Client: The target is a DUF3081 domain-containing protein from Alteromonadales: MKNNLDVKRSLLIFNQIISHGERNNGRSVFNGMSAWYDFDGYTCYLAFNEVTLTLLFHGKYLIDSPSAESLAAFEKKLSQFN

The starting nanobody, numbered sequentially along its chain, is: QVQLQESGGGLVQAGGSLRLSCTTSGFISSILLISWFRQAPGEEREFVGRIFLVVGDTRYADSVKGRFTISRDNAKNTFYLQMNSLKTEDTAVYYCAAASILDFSLYWGQGTQVTVSS

The predicted pose of the binder on its target:
């Protein structure tokens, strides 16, 4: 089921966090979100609180959230990210 | 969308050096990262190294770390793989690949043969 995630916006946000964020233990943090990537760079991650978005090839993604409430907060954070 | 063309492969003696080029064209502003892979006959394609464009962060496979270096020339839209201290096990077809920031689509070059003789 698609949840209206904007993959392009998510990748642009990922890129901003990597570019401007403070790097700690292989993770970058900027504007309240964390971003990191696997060894070869072809799996990219965004996290806010308990929610992790995994960005995969060809516009595919996975979201790991413990609750609908946490997911809604994550989606709000993405929409308001600048 | 994005086209990639490798060049610079050839025959070299062990211990020698080669520099491969990956020239990019098309919608190059969409490129998030550039990677190098290689494939020896009868083997699966193997990761060699990559660079994230916005920060210049590089990473290399353990088998090539310290010997290979990725660099770029923005004026030529070209990425390089400098290969030093070459070994016979480095013999392979080398590919560059680009990941698009728009949807994480992958674009591959055609490959360039590197042959390292003992």

Consultant: Every structure and binding outcome here is computed, not measured.

Client: The binder's V54 in CDR2 rests against target S19, and its I101 in CDR3 against target L11, L12 and N15. With V54S and I101L, is the predicted binder stronger or weaker?

Consultant: Stronger, and this design becomes the current lead. S54 hydrogen-bonds to target N15 and S19, L101 keeps L11 and N15, and binder L32 now meets N15 too. A hydroxyl plausibly suits these polar helix residues, though either substitution could be responsible.

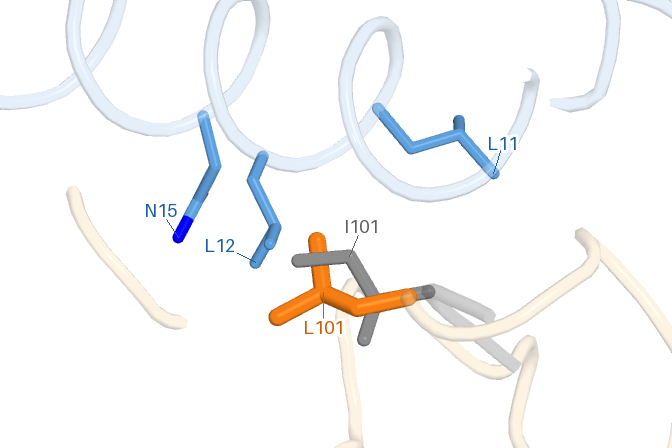
I101L beside target L11, L12 and N15, with the old side chain gray, the new one orange and target residues blue. Only one of the repeated predictions is pictured each time, with dashes for its possible hydrogen bonds; some don't hold up in repeat predictions, and the text doesn't count them.

Client: Binder D103 makes a backbone hydrogen bond with target G59. If the current lead acquires D103R, which way does binding move?

Consultant: Probably nowhere; the prediction stays flat, so the lead is unchanged. R103 only grazes target H58 and G59, suggesting that neither that bond nor the negative charge is essential in this design.

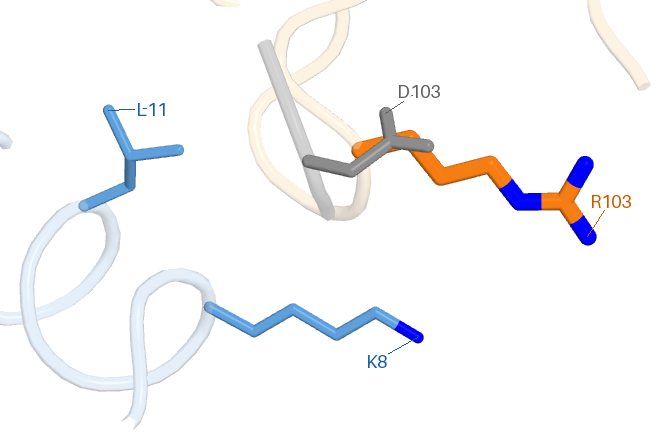
D103R with target K8 and L11.

Client: In CDR2, F52 lies against target F14, I18, Y37 and G41, while V55 brushes target I18 and S19. Would F52S with V55S disrupt binding?

Consultant: Yes, predicted binding is badly disrupted, and the binder cannot be placed reliably. Two small polar serines probably leave this largely hydrophobic patch uncovered.

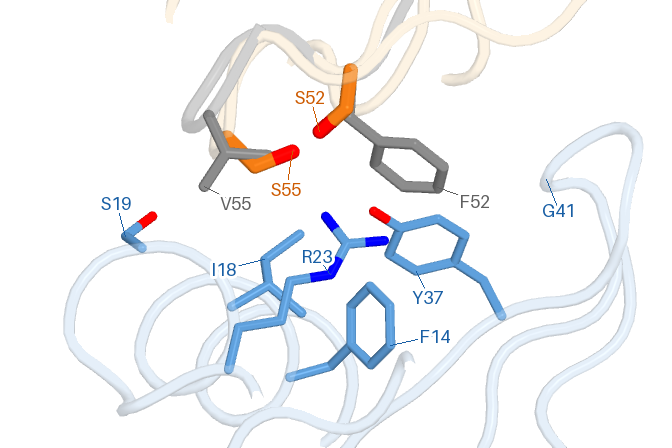
F52S and V55S laid onto the earlier design's pose, with target F14, I18, S19, R23, Y37 and G41.

Client: And F52L alone, at that same patch: stronger or weaker?

Consultant: Much weaker in the prediction, again without a dependable bound structure. Leucine is still hydrophobic, so the patch seems to need the size or flat shape of the ring.

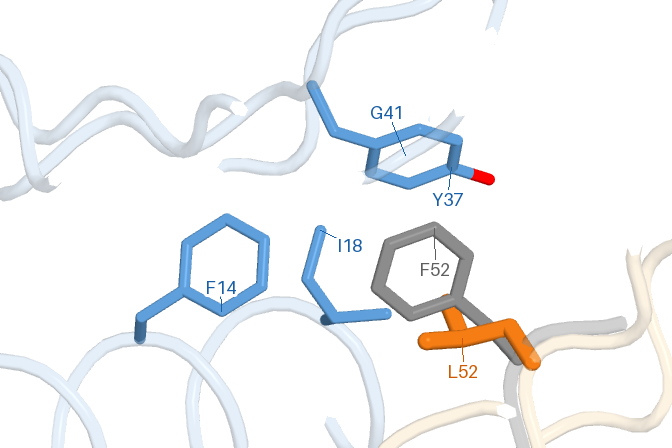
F52L with target F14, I18, Y37 and G41.

Client: Binder G56 in CDR2 has no lasting target contact. In CDR3, A99 touches target Y42, and L101 touches target L11 and N15. Where would G56S, A99L and L101M move binding?

Consultant: Upward, the model suggests, and all three carry forward. L99 reaches target F57 as well as Y42, and M101 adds target L12. S56 makes no steady contact, and binder S35 stops packing against Y42. Fuller hydrophobic coverage is a likely reason, but the credit cannot be divided.

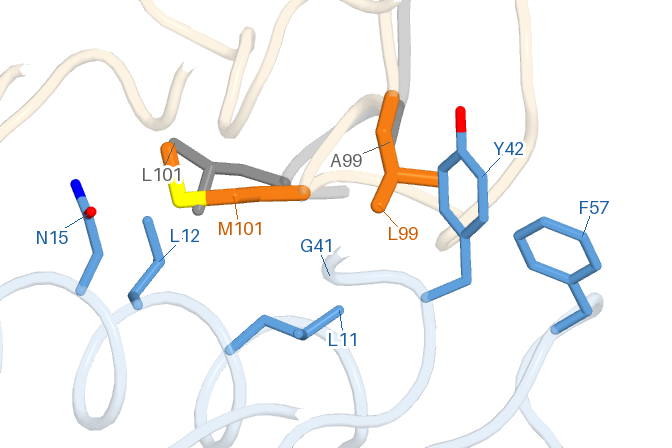
L101M and A99L with target L11, L12, N15, G41, Y42 and F57.

Client: L33 in CDR1 sits on target G41 and Y42, R59 in CDR2 leans on target F39, and binder D103 now just skims target H58 and G59. Would L33N, R59M and D103S disrupt binding?

Consultant: Yes, a severe loss is predicted, with no trustworthy arrangement of the complex. Polar asparagine may cover Y42 poorly, although any of the three could be at fault.

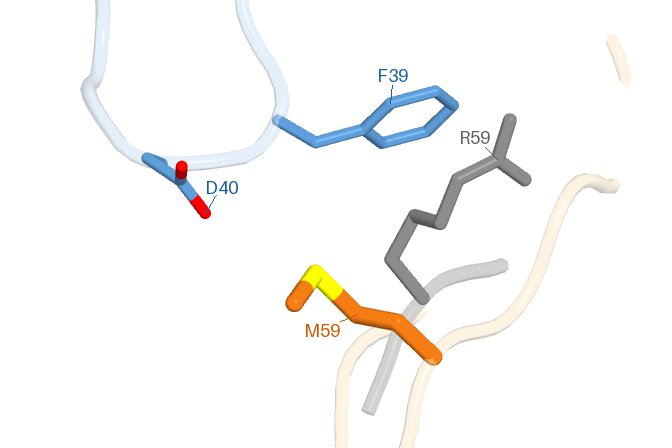
R59M with target F39 and D40.

Client: F104 in CDR3 nestles among target L11, Y42, C44, L55, L56 and F57, and its backbone hydrogen-bonds to that of target H58. Does F104L give a stronger or weaker binder?

Consultant: Far weaker, as computed, and the binder's placement becomes uncertain. Leucine probably cannot fill this mostly nonpolar pocket as the phenyl ring does.

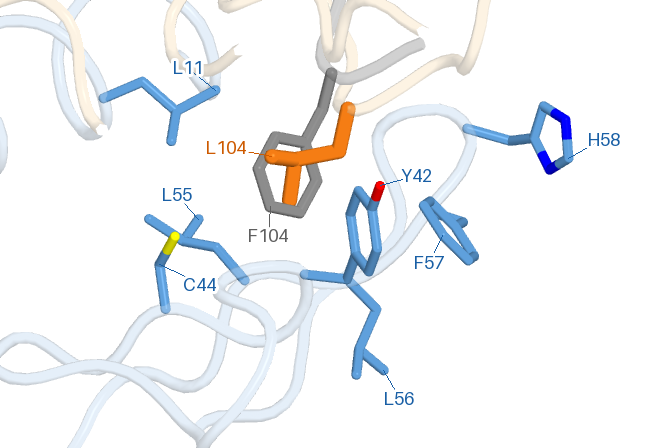
F104L with target L11, Y42, C44, L55, L56, F57 and H58.

Client: L32 in CDR1 contacts target F14 and N15, and S105 in CDR3 lightly touches target H58. Suppose the lead takes on L32T and S105T: which way does binding go?

Consultant: Sharply downward in the prediction, with no reliable complex to inspect. Threonine may be too short to replace L32, or its branch may crowd position 105; the pair leaves this open.

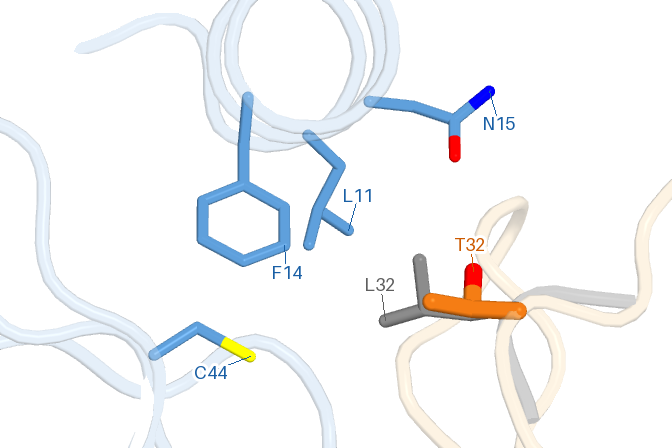
L32T with target L11, F14, N15 and C44.

Client: L102 in CDR3 lies against K8 on the target's helix. Would L102D disrupt binding?

Consultant: No, it enhances predicted binding and joins the lead. D102 forms a salt bridge with K8, and binder S105 gains a hydrogen bond to target H58. Pairing with lysine's positive charge appears more useful than a nonpolar contact there.

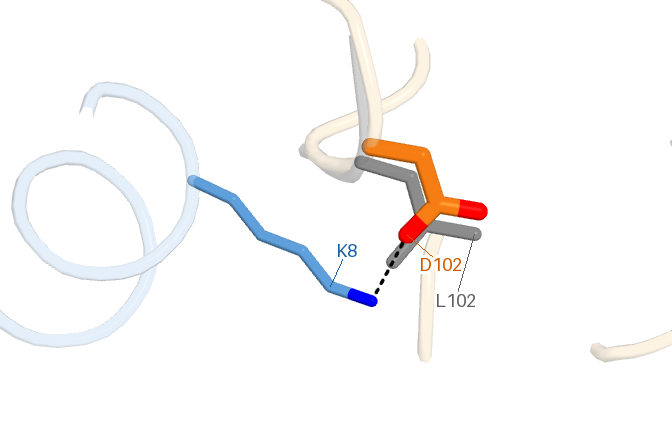
L102D with target K8.

Client: Binder S54 hydrogen-bonds to target N15, binder R59 touches target F39 near the like-charged target R23, and F104 occupies its pocket. Would you call the design with S54L, R59M and F104W stronger or weaker?

Consultant: Much weaker, by prediction, and no binding position emerges clearly. Leucine gives up the hydroxyl and tryptophan may overfill the pocket. Any relief of charge repulsion from R59M apparently fails to compensate.

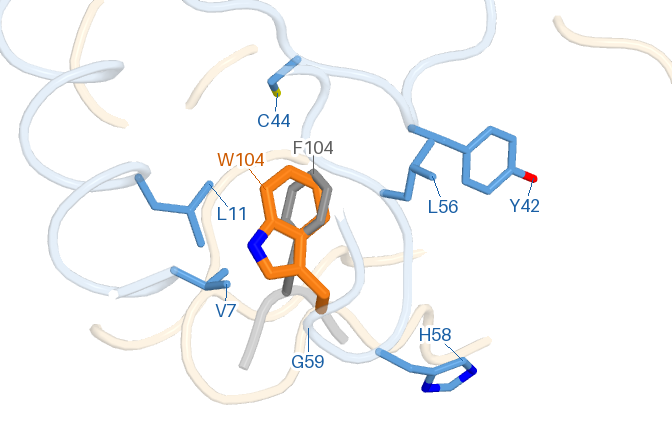
F104W with target V7, L11, Y42, C44, L56, H58 and G59.

Client: In the current lead, D103 has its backbone bond to target G59. Where would D103Q send binding?

Consultant: Steeply downward, the model indicates. Q103 scarcely reaches G59, and binder S105 loses its bond to target H58. Since arginine is tolerated in an earlier lead despite also losing the G59 bond, the contacts don't fully explain this. The altered loop may depend more on aspartate for its shape.

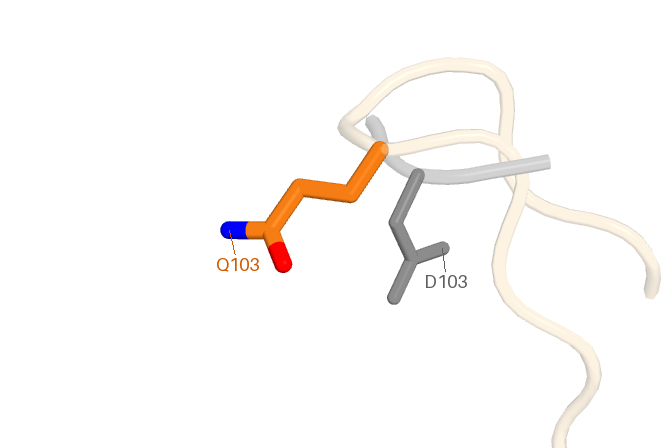
D103Q, with no target residue close enough to draw.

Client: S35 in CDR1 hydrogen-bonds to target Y42, while binder D103 and F104 hold target G59 and the pocket. Would S35R, D103E and F104M disrupt binding?

Consultant: Yes, modelled binding suffers greatly. R35 touches Y42 without the hydrogen bond, E103 bonds to target H58's backbone instead, and M104 keeps only target L11, L56 and F57. Binder F52 gains target F14, but binder L33 and L99 lose Y42, and S105 loses its H58 bond. A disturbed Y42 site and an underfilled pocket may both contribute.

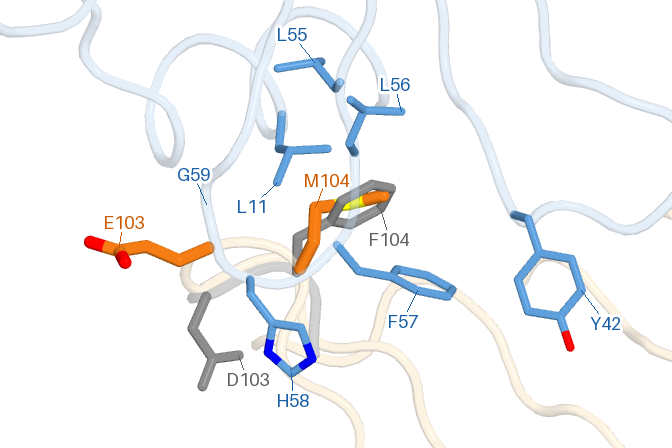
F104M and D103E with target L11, Y42, L55, L56, F57, H58 and G59.

Client: F104Y adds a hydroxyl to the ring in that pocket. Stronger or weaker?

Consultant: Far weaker, according to the prediction. Y104 hydrogen-bonds to the backbones of target Y42 and L55, but stops packing against Y42 and C44. Binder D103 and S105 also lose their bonds to target G59 and H58. Accommodating the hydroxyl probably shifts the ring and loop, costing more than the new bonds return.

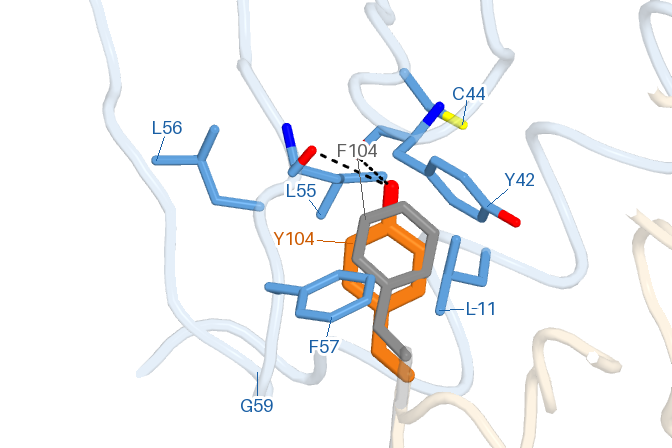
F104Y with target L11, Y42, C44, L55, L56, F57 and G59.

Client: T58 in CDR2 makes no steady contact with the target. If the lead acquires T58P, which direction does binding move?

Consultant: Upward, most likely, and on that prediction it becomes the current lead. P58 has no steady contact either, but neighboring binder D57 now packs against target Y37, while binder F52 loses target G41. Proline restricts the backbone and may steady CDR2; the contacts alone don't settle it.

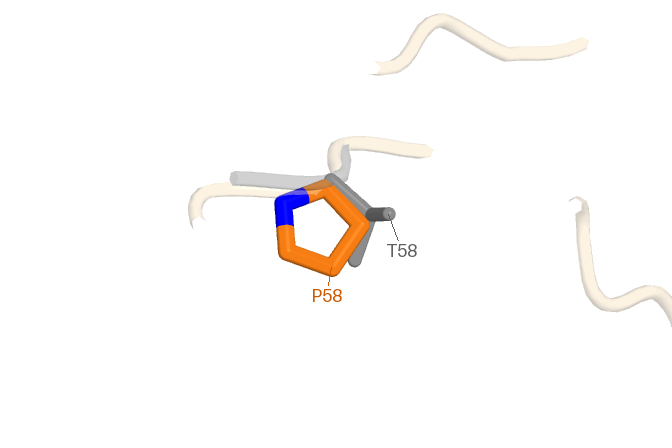
T58P, with no target residue close enough to draw.

Client: Binder F52 now touches target I18 and Y37, P58 remains off the interface, and binder M101 covers target L11, L12 and N15. Would F52I, P58T and M101L disrupt binding?

Consultant: Yes, a large drop is expected. I52 keeps only Y37, T58 makes no steady contact, and L101 retains all three partners. Binder L32 loses target N15, and binder V55 loses target I18. Removing the ring and the proline both plausibly hurt, given the single substitutions at those positions.

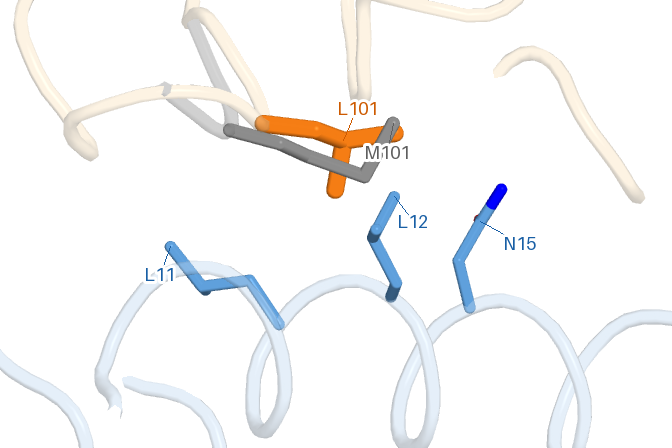
M101L with target L11, L12 and N15.

Client: Binder L33 rests on target G41 and Y42, and binder S54 bonds to target N15. With L33I and S54G, is the result stronger or weaker?

Consultant: Much weaker, as modelled. I33 keeps both partners, G54 bonds through its backbone to target S19 instead, and binder F104 loses Y42. Isoleucine's branching may disturb the packing, or glycine may loosen CDR2, but these modest contact changes hardly explain so large a fall.

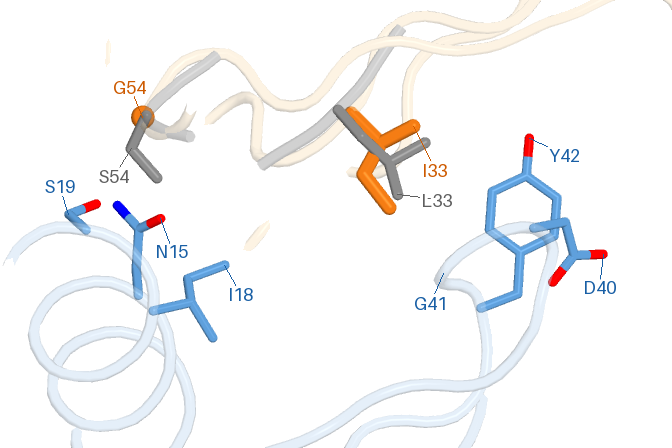
L33I and S54G with target N15, I18, S19, D40, G41 and Y42.

Client: Which design is best overall?

Consultant: The lead after T58P, predicted to bind far better than the start. It carries V54S, G56S, T58P, A99L, I101M and L102D: QVQLQESGGGLVQAGGSLRLSCTTSGFISSILLISWFRQAPGEEREFVGRIFLSVSDPRYADSVKGRFTISRDNAKNTFYLQMNSLKTEDTAVYYCAALSMDDFSLYWGQGTQVTVSS

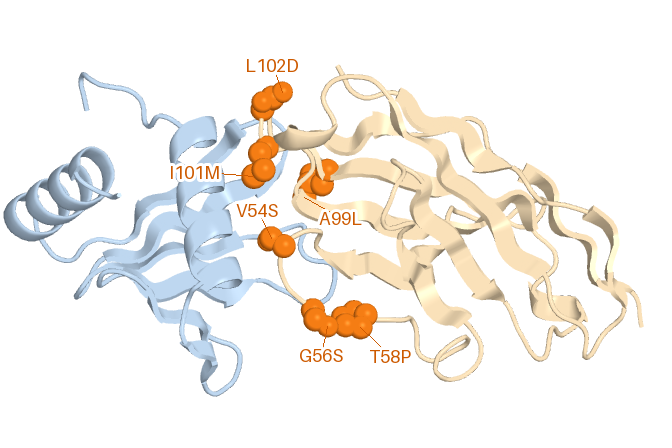
The whole final complex, with the target pale blue, the binder pale orange and side chains that differ from the start as orange spheres.

Client: What does this target want from a binder?

Consultant: The predictions favor phenylalanine at two binder positions: 104, in the pocket between the target's helix and strands, and 52, against target I18 and Y37. They also favor hydrophobic cover around target Y42, supplied by binder L33, F37, L99 and L106, with S35 adding a hydrogen bond. Binder F47, R50 and R59 meet the target loop at F39 and D40.

Along the target helix, they favor aspartate at binder 102 facing K8. Serine at 54 and hydrophobic side chains at 32 and 101 also fit, though that evidence comes from combined substitutions. Proline at 58 appears to help indirectly, beside binder D57, which bonds to target Y37 and pairs with target R23.

They argue against leucine at either phenylalanine site, tyrosine at 104, and glutamine for aspartate at 103 in the final CDR3. Designs changing binder L32, L33 or S35 also fare poorly, although none changes them alone.